# Substitutions in a minibinder against a bacterial FeS cluster biogenesis domain-containing protein

The target was a bacterial FeS cluster biogenesis domain-containing protein.

Target sequence: MLTVSESALEQIAAYFKGKDVSPIRIFLNHGGCSGPSLGLALDDPKETDETIKVNDFTFTVDKALLQQVQPVNIDFRQYGFKIDCSVDFGGGCGSSCPSKGCCGS

Starting binder sequence: SDDARDFQAFIRIHNLAVDAVEKGSDEADRELVRLFKKNPSMADFFEANLDSLPALPEKVKAKLKEVIARAKAS

Structure prediction before any mutation:
């Protein structure tokens, strides 16, 4: 299940003003020390993707990822874009990562 | 492609601008300058469309204007 707020849709629409609209991929971003998070990118749908239309936009996401993290909520607030999901991805390098040498070893 | 890169930068710029203002992050400020230099179309886009973008705080708008000016000056 994917929900996109009206404010998030307005920001995305502003980007596509004067451009051809492209599908938007929701993907898992592996952020190293800061841990994984969901991100947005332009990409064409793949055979393994689920496609979801919201207004005039098409969102694409890997079926397995969507099943794991749904419901997904994309919002835009004073804090910028926020993508919420059911899974807490935290803790790759941990929430208590020290100042030196924390990632990679 | 350029469009995929530009959209990811568009998203990151919003969140970096908030970090630079709310957290006083020097690293977010430097990354903003880098992104605008690497993506001058995004600098032009934000400059032209700041007033039409939804409800950004005044501090965030001011930060973006300042960073864009610095990126263009060099």
């Amino acid at each position: 299940m994917l929900t996109v707020s009206e404010s998030a849709l307005e920001q995305i629409a502003a980007y596509f003003k004067g451009k051809d609209v492209s599908p938007i991929r929701i993907f898992l971003n592996h952020g190293g020390c800061s841990g994984p998070s969901l991100g947005l990118a332009l990409d064409d749908p793949k055979e393994t993707d689920e496609t979801i239309k919201v207004n005039d936009f098409t969102f694409t996401v890997d079926k397995a990822l969507l099943q794991q993290v749904q419901p997904v909520n994309i919002d835009f607030r004073q804090y910028g874009f926020k993508i919420d999901c059911s899974v807490d991805f935290g803790g790759g390098c941990g929430s208590s990562c020290p100042s030196k040498g924390c990632c990679g070893s | 492609s350029d469009d995929a890169r530009d959209f990811q930068a568009f998203i990151r710029i919003h969140n970096l601008a908030v970090d630079a203002v709310e957290k006083g992050s020097d690293e977010a400020d430097r990354e903003l300058v880098r992104l605008f230099k690497k993506n001058p179309s995004m600098a032009d886009f934000f400059e032209a469309n700041l007033d039409s973008l939804p409800a950004l705080p005044e501090k965030v708008k001011a930060k973006l204007k300042e960073v864009i000016a610095r990126a263009k000056a060099s």

All structures and changes in binding were predicted by computation, and none was confirmed by measurement.

## I11Y/L53W

Binder Ile11, in helix 1, rested on target Phe81, while loop residue Leu53 grazed target Gln11 and Ala14. When I11Y/L53W was applied, predicted binding stayed about level, and the starting design remained the parent. Tyr11 added target Gly39, Leu40 and Ile83, and Trp53 packed more closely. Binder Pro54, however, left target Glu10 and Gln11, possibly offsetting these gains.

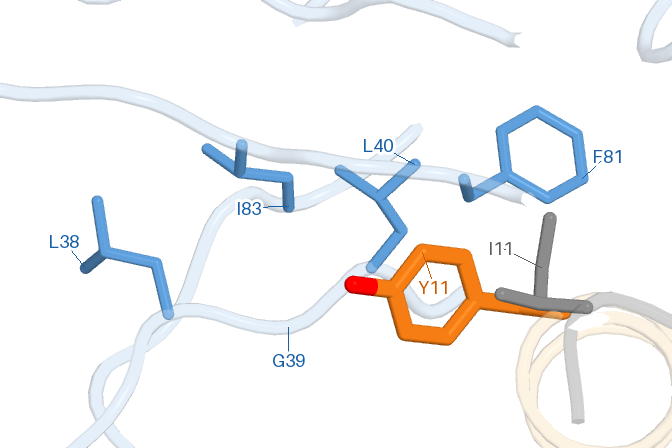
I11Y with target Leu38, Gly39, Leu40, Phe81 and Ile83 (old side chain gray, new orange, target blue). In every panel, a dashed line is a polar contact in that particular model; the discussion ignores those that don't recur across predictions.

## H14N/L53M

In helix 1, binder His14 hydrogen-bonded to target Gln11 and lay against Phe76 and Phe81; binder Leu53 made only glancing contact. The result of H14N/L53M was improved predicted binding, and this variant became the parent. Asn14 kept those interactions and also packed against target Gln11, while Met53 settled on target Ala14, although binder Pro54 lost its contacts. The compact amide, the flexible methionine or both may have fitted better.

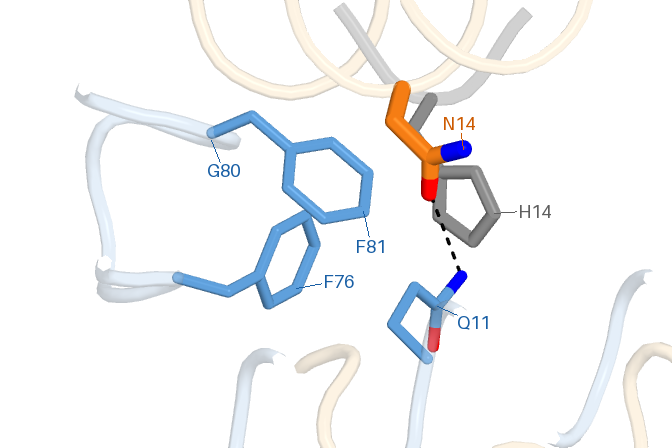
H14N with target Gln11, Phe76, Gly80 and Phe81.

## N14D/F45Y

Binder Asn14 hydrogen-bonded to target Gln11, and Phe45, in helix 3, rested on target Tyr15. The binder bearing N14D/F45Y was predicted to bind less well than the parent. Asp14 kept the same partners, and Tyr45 added hydrogen bonds to the target backbone at Ala14, Tyr15 and Lys17. These may not have repaid the cost of stripping water from a carboxylate and a hydroxyl.

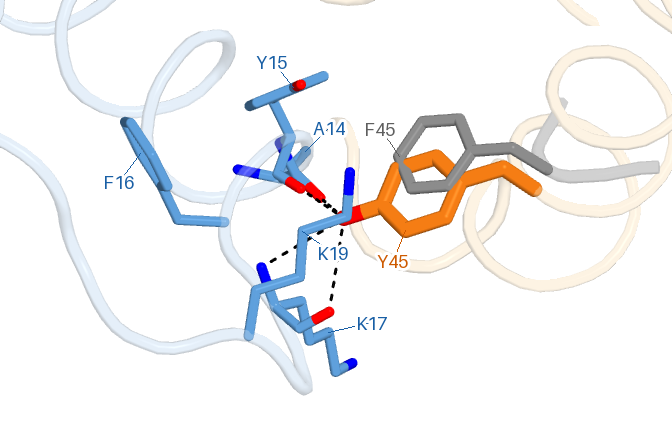
F45Y with target Ala14 to Lys17 and Lys19.

## V18F/A55G

Binder Val18, in helix 1, touched target Gln78 and Tyr79, and loop residue Ala55 touched target Ser7 and Phe76. Carrying V18F/A55G, the binder was expected to attach about as firmly as the parent, which was retained. Phe18 added target Phe76 and Gly80, but Gly55, lacking a side chain, made little contact. The two effects may have cancelled.

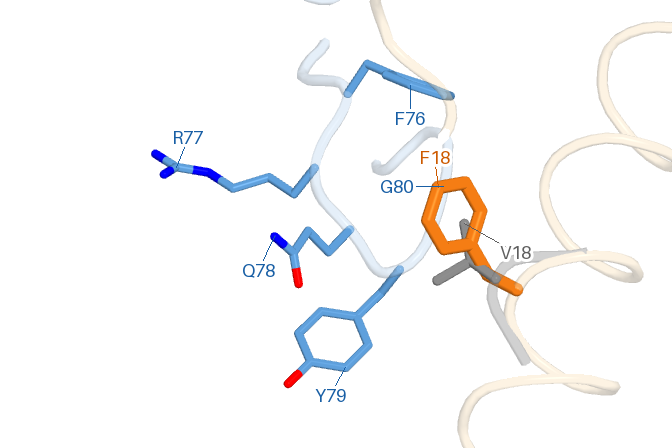
V18F with target Phe76 to Gly80.

## V18M/D19M

Binder Val18 lay against target Gln78 and Tyr79, whereas its neighbor Asp19 had no lasting contact. V18M/D19M improved predicted binding and was carried forward. Met18 added target Phe76 and Gly80, and Met19 brushed target Tyr79. Binder Lys23 and Leu56 also reached target Tyr79 and Gln11, respectively. Since Phe18 had found the same partners, the advantage may have come from methionine's flexibility, removing Asp19's charge or keeping Ala55.

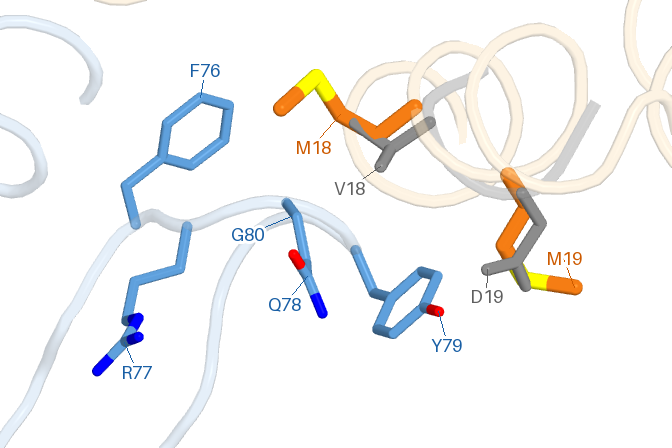
V18M/D19M with target Phe76 to Gly80.

## F7L/F45M

Binder Phe7, in helix 1, sat among target Tyr15, Ile24, Leu40, Ala41 and Leu42, and binder Phe45 met the same tyrosine. Predicted affinity went down with F7L/F45M. Leu7 kept those partners, but Met45 only skimmed the surface, and binder Gln8 lost its hydrogen bond to the target Leu40 backbone. Aliphatic side chains probably replaced the broad aromatic faces poorly.

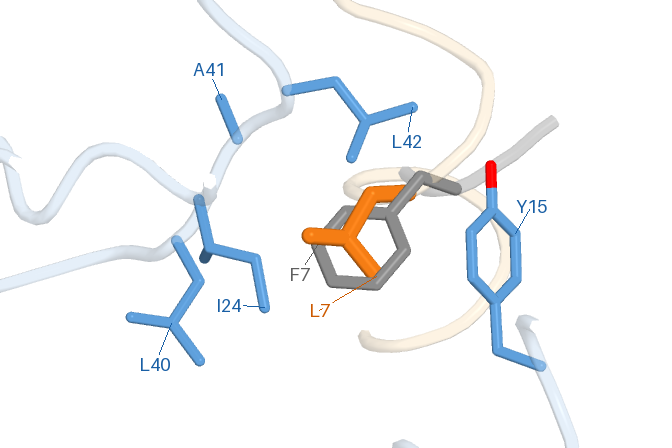
F7L with target Tyr15, Ile24 and Leu40 to Leu42.

## D3Q/N14R

In helix 1, the backbone of binder Asp3 hydrogen-bonded to target Tyr15, and Asn14 nestled among target Gln11, Phe76 and Phe81. When D3Q/N14R was applied, predicted binding fell sharply. The binder could not be placed reliably, leaving its contacts unknown. A long, charged arginine may have been incompatible with the site around position 14.

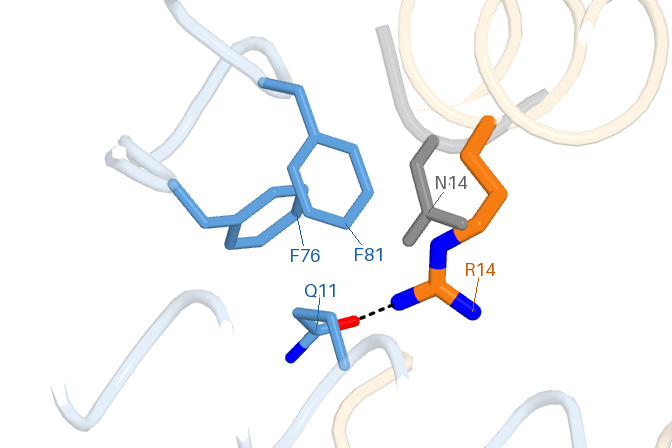
N14R with target Gln11, Phe76 and Phe81.

## F10I/N14P

Binder Phe10, in helix 1, touched target Gln11, Tyr15 and Phe81, and Asn14 hydrogen-bonded to that glutamine. The outcome for F10I/N14P was a large predicted deterioration. The binder shifted: Ile10 kept only target Tyr15, and Pro14 lost the bond to Gln11, although hydrogen bonds formed elsewhere. Proline, which lacks a backbone amide hydrogen, probably disturbed the helix.

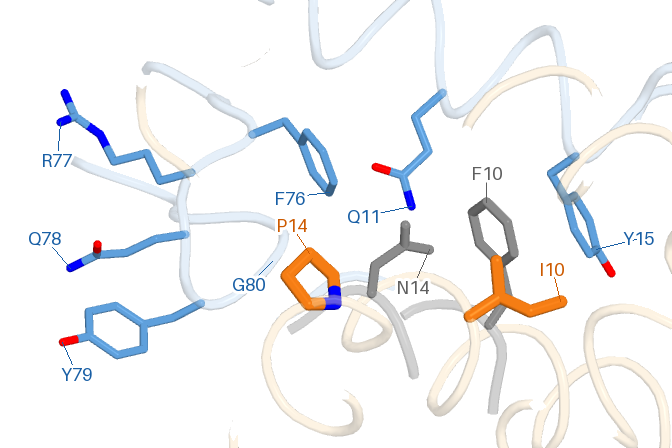
F10I/N14P with target Gln11, Tyr15 and Phe76 to Gly80.

## E22Q/A43L

Binder Glu22, in helix 1, touched target Tyr79; Ala43, in helix 3, had no persistent target contact. The binder bearing E22Q/A43L was predicted to bind better and became the parent. Gln22 touched both target Gln78 and Tyr79, while Leu43 stayed off the interface. A neutral amide may have suited this target loop, or leucine may have supported the binder's fold.

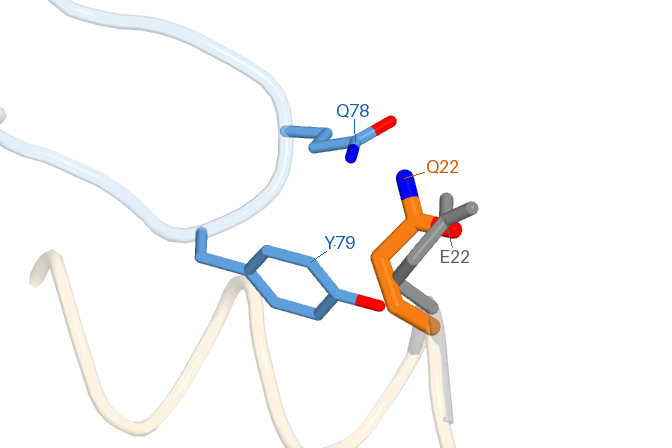
E22Q with target Gln78 and Tyr79.

## F45M/L56E

Binder Phe45 now touched target Tyr15 and Lys19, and loop residue Leu56 touched target Gln11 and Phe76. Carrying F45M/L56E, the binder was expected to attach less firmly. Met45 again made only light contact. Glu56 gained a hydrogen bond to target Gln11 but put a charge against Phe76, probably an unfavorable exchange.

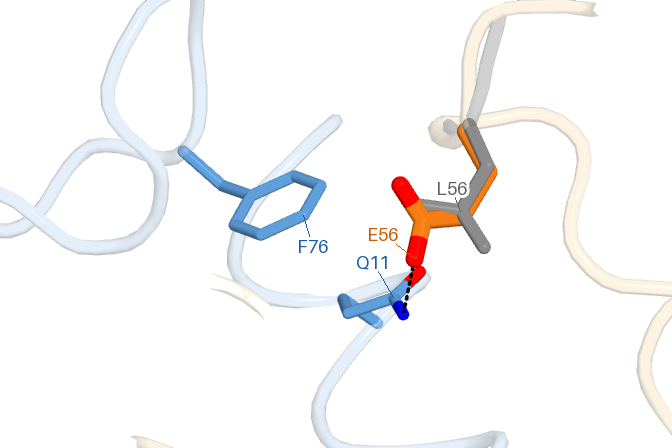
L56E with target Gln11 and Phe76.

## M42I/F45W

Binder Met42 and Phe45, both in helix 3, leaned on target Tyr15. M42I/F45W impaired predicted binding. Trp45 kept its predecessor's partners and added target Ala14, but binder Met53 lost that alanine, and Ile42 scarcely reached Tyr15. The larger ring may have displaced Met53, while branched isoleucine may have lacked methionine's reach.

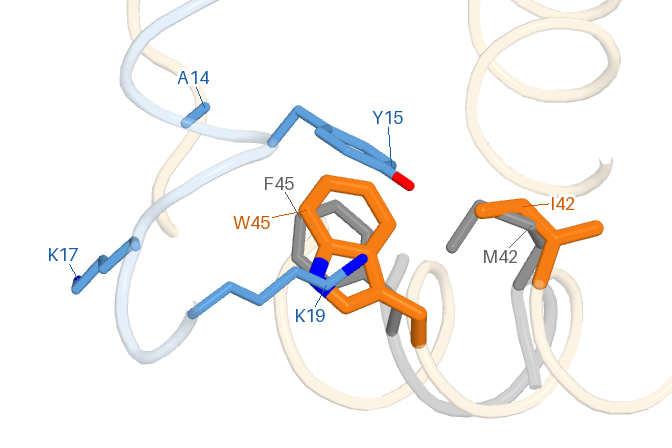
M42I/F45W with target Ala14, Tyr15, Lys17 and Lys19.

## A4K/L56Y

Binder Ala4, in helix 1, grazed target Leu42, and Leu56 lay on target Gln11 and Phe76. Predicted affinity dropped steeply with A4K/L56Y. Lys4 packed against target Leu42 and formed a salt bridge with Asp43, but binder Tyr56 and Asn14 no longer packed against target Gln11. Tyrosine may have crowded that site, though the contacts did not explain so large a loss.

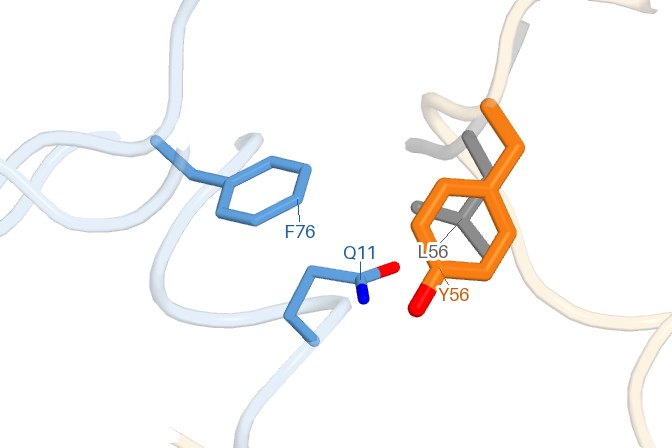
L56Y with target Gln11 and Phe76.

## F7Y/L56Y

Binder Phe7 occupied the hydrophobic site around target Ile24 and Leu40, while Leu56 touched target Gln11 and Phe76. When F7Y/L56Y was applied, predicted binding fell greatly, and no reliable bound arrangement emerged. Burying a hydroxyl at position 7 may have been costly, but L56Y had already accompanied one large loss.

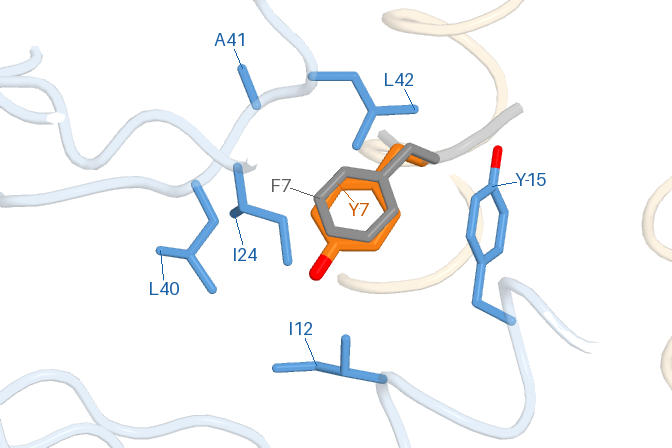
F7Y with target Ile12, Tyr15, Ile24 and Leu40 to Leu42.

## F7L/F45E

Binder Phe7 and Phe45 both pressed against target Tyr15. The result of F7L/F45E was much weaker predicted binding. Leu7 kept its packing partners, while Glu45 left Tyr15 and formed a salt bridge with target Lys19. Binder Asp3, Gln8 and position 7 lost their hydrogen bonds to the target. The ion pair apparently could not replace aromatic packing.

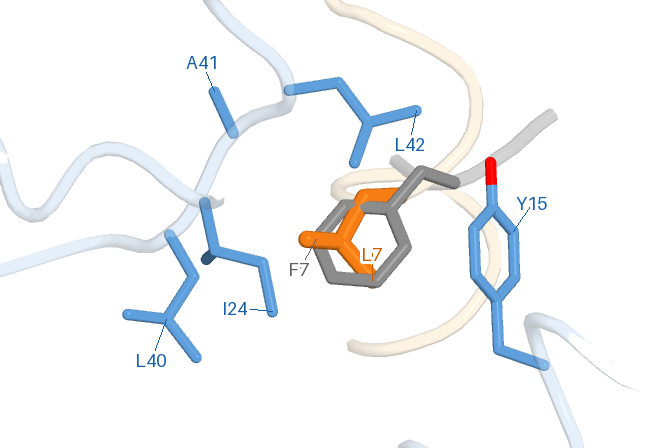
F7L with target Tyr15, Ile24 and Leu40 to Leu42.

## D6G/F45Y

Binder Asp6, in helix 1, brushed target Tyr15, and Phe45 rested on target Tyr15 and Lys19. The binder bearing D6G/F45Y was predicted to bind far less well than the parent. Gly6 still brushed Tyr15, but Tyr45 only grazed target Lys17, without its earlier hydrogen bonds. Lost packing and a helix loosened by glycine were both plausible causes.

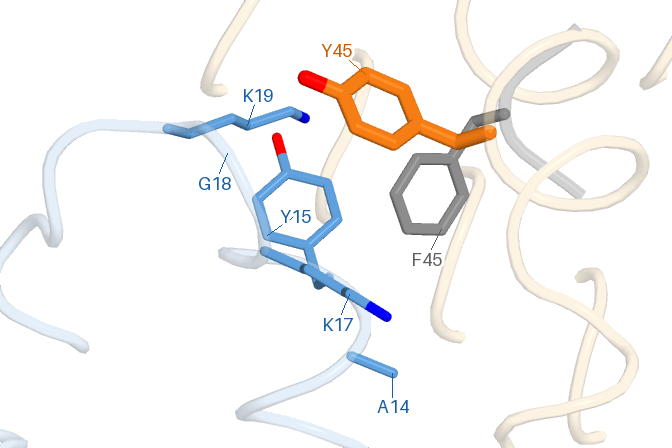
F45Y with target Ala14, Tyr15 and Lys17 to Lys19.

## N14S/N15V

Binder Asn14 hydrogen-bonded to target Gln11, and its neighbor Asn15 to the backbone of target Phe81. Carrying N14S/N15V, the binder was expected to attach less firmly. Ser14 kept its bond but packed only against target Phe76, Val15 lost the backbone bond, and binder Phe10 withdrew from Phe81. Sparser packing around that ring probably contributed.

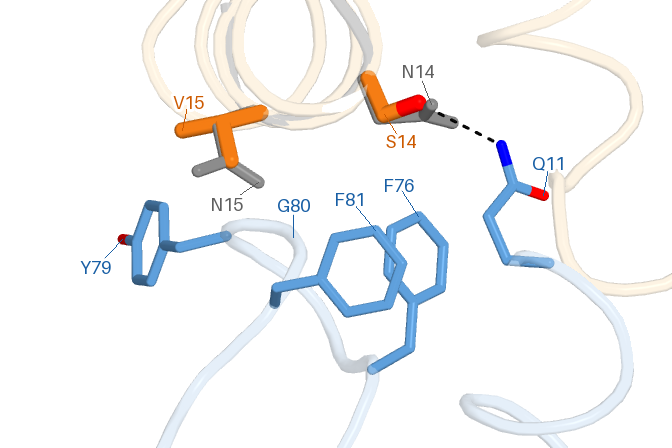
N14S/N15V with target Gln11, Phe76 and Tyr79 to Phe81.

## M19Y/M53P

Binder Met19 lightly touched target Tyr79, and Met53 covered target Ala14. M19Y/M53P severely impaired predicted binding. Neither new residue held a target contact, and binder Asn14 lost its hydrogen bond and packing with target Gln11. Proline may have reshaped the binder's loop and disturbed the adjoining site.

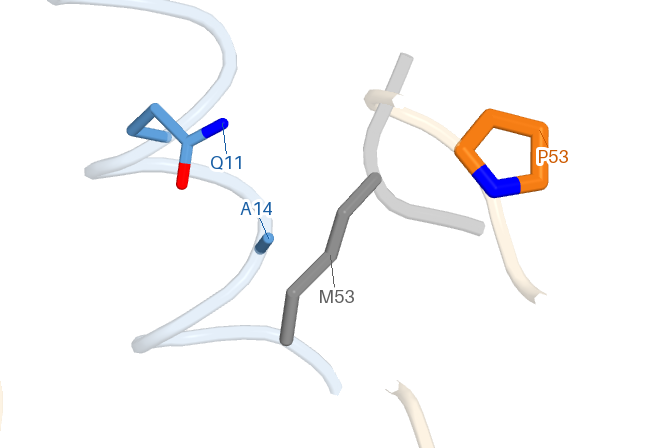
M53P with target Gln11 and Ala14.

## N15F/V33Y

Binder Asn15 touched target Gly80 and hydrogen-bonded to the Phe81 backbone; binder Val33, in helix 2, lay off the interface. Predicted affinity went up with N15F/V33Y, and this variant became the parent. Phe15 exchanged those contacts for packing on target Tyr79, which binder Met19 joined, while binder Ile11 reached target Leu40. Hydrophobic packing may have outweighed the lost bond and several contacts lost elsewhere. Tyr33 made no lasting target contact but could have acted through the fold.

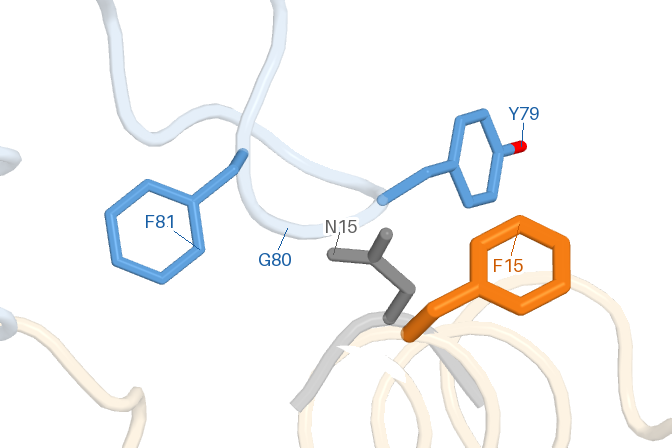
N15F with target Tyr79, Gly80 and Phe81.

## D3S/F7H

Binder Asp3 and Phe7 hydrogen-bonded through their backbones to target Tyr15, and the Phe7 ring met target Tyr15, Leu40, Ala41 and Leu42. When D3S/F7H was applied, predicted binding fell sharply. The binder sat differently, with Ser3 disengaged and His7 merely brushing target Ser37 and Leu38. Histidine was probably too polar for the hydrophobic site.

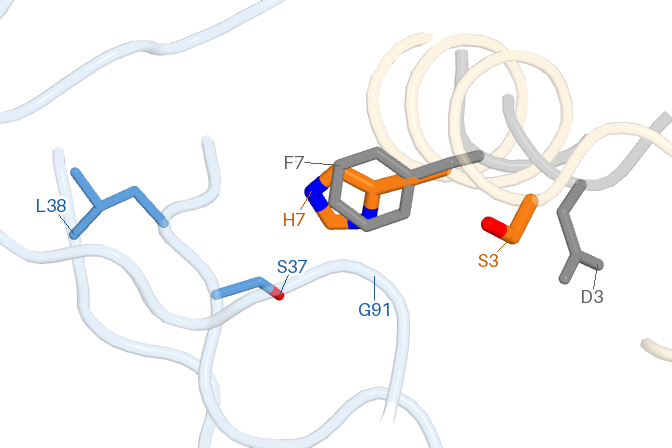
D3S/F7H with target Ser37, Leu38 and Gly91, the parent superimposed on the variant's pose.

## The resulting design

The best design combined H14N/L53M, V18M/D19M, E22Q/A43L and N15F/V33Y. Its interface was modelled with confidence, and its predicted binding was far better than that of the starting design.

Final binder sequence: SDDARDFQAFIRINFLAMMAVQKGSDEADRELYRLFKKNPSMLDFFEANLDSMPALPEKVKAKLKEVIARAKAS

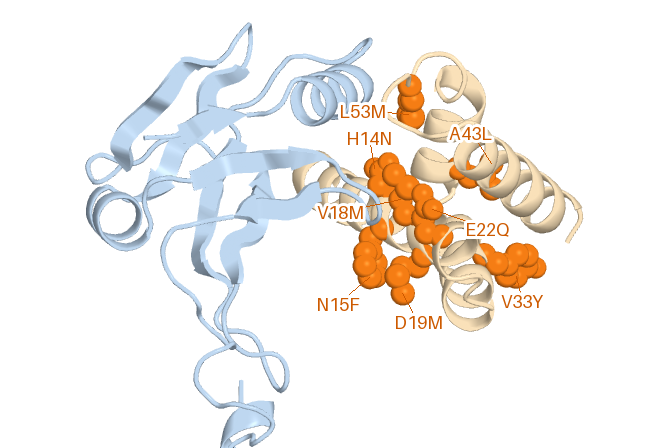
The final complex, with the target pale blue, the binder pale orange and substituted side chains as orange spheres.

## What the predictions favored

Because substitutions came in pairs, preferences at single positions remained inferences. Helix 1 carried most of the interface. The predictions favored keeping binder Phe7 in the site formed by target Tyr15 and Leu40 to Leu42, binder Phe10 and Ile11 against target Phe81, and Phe45 from helix 3 against target Tyr15. Every variant that replaced Phe7 or Phe45 had weaker predicted binding.

Near target Gln11 and Ala14, the favored combination was a compact, neutral amide at binder position 14, methionine at 53 and leucine at 56. Around target Tyr79, it was an uncharged, largely hydrophobic group: binder Phe15, Met18, Met19 and Gln22.

The predictions disfavored variants with charges at binder positions 14, 45 or 56, polar rings at 7, tyrosine at 56, or proline at 14 or 53. New hydrogen bonds and salt bridges did not rescue variants that lost packing around target Gln11 or Tyr15.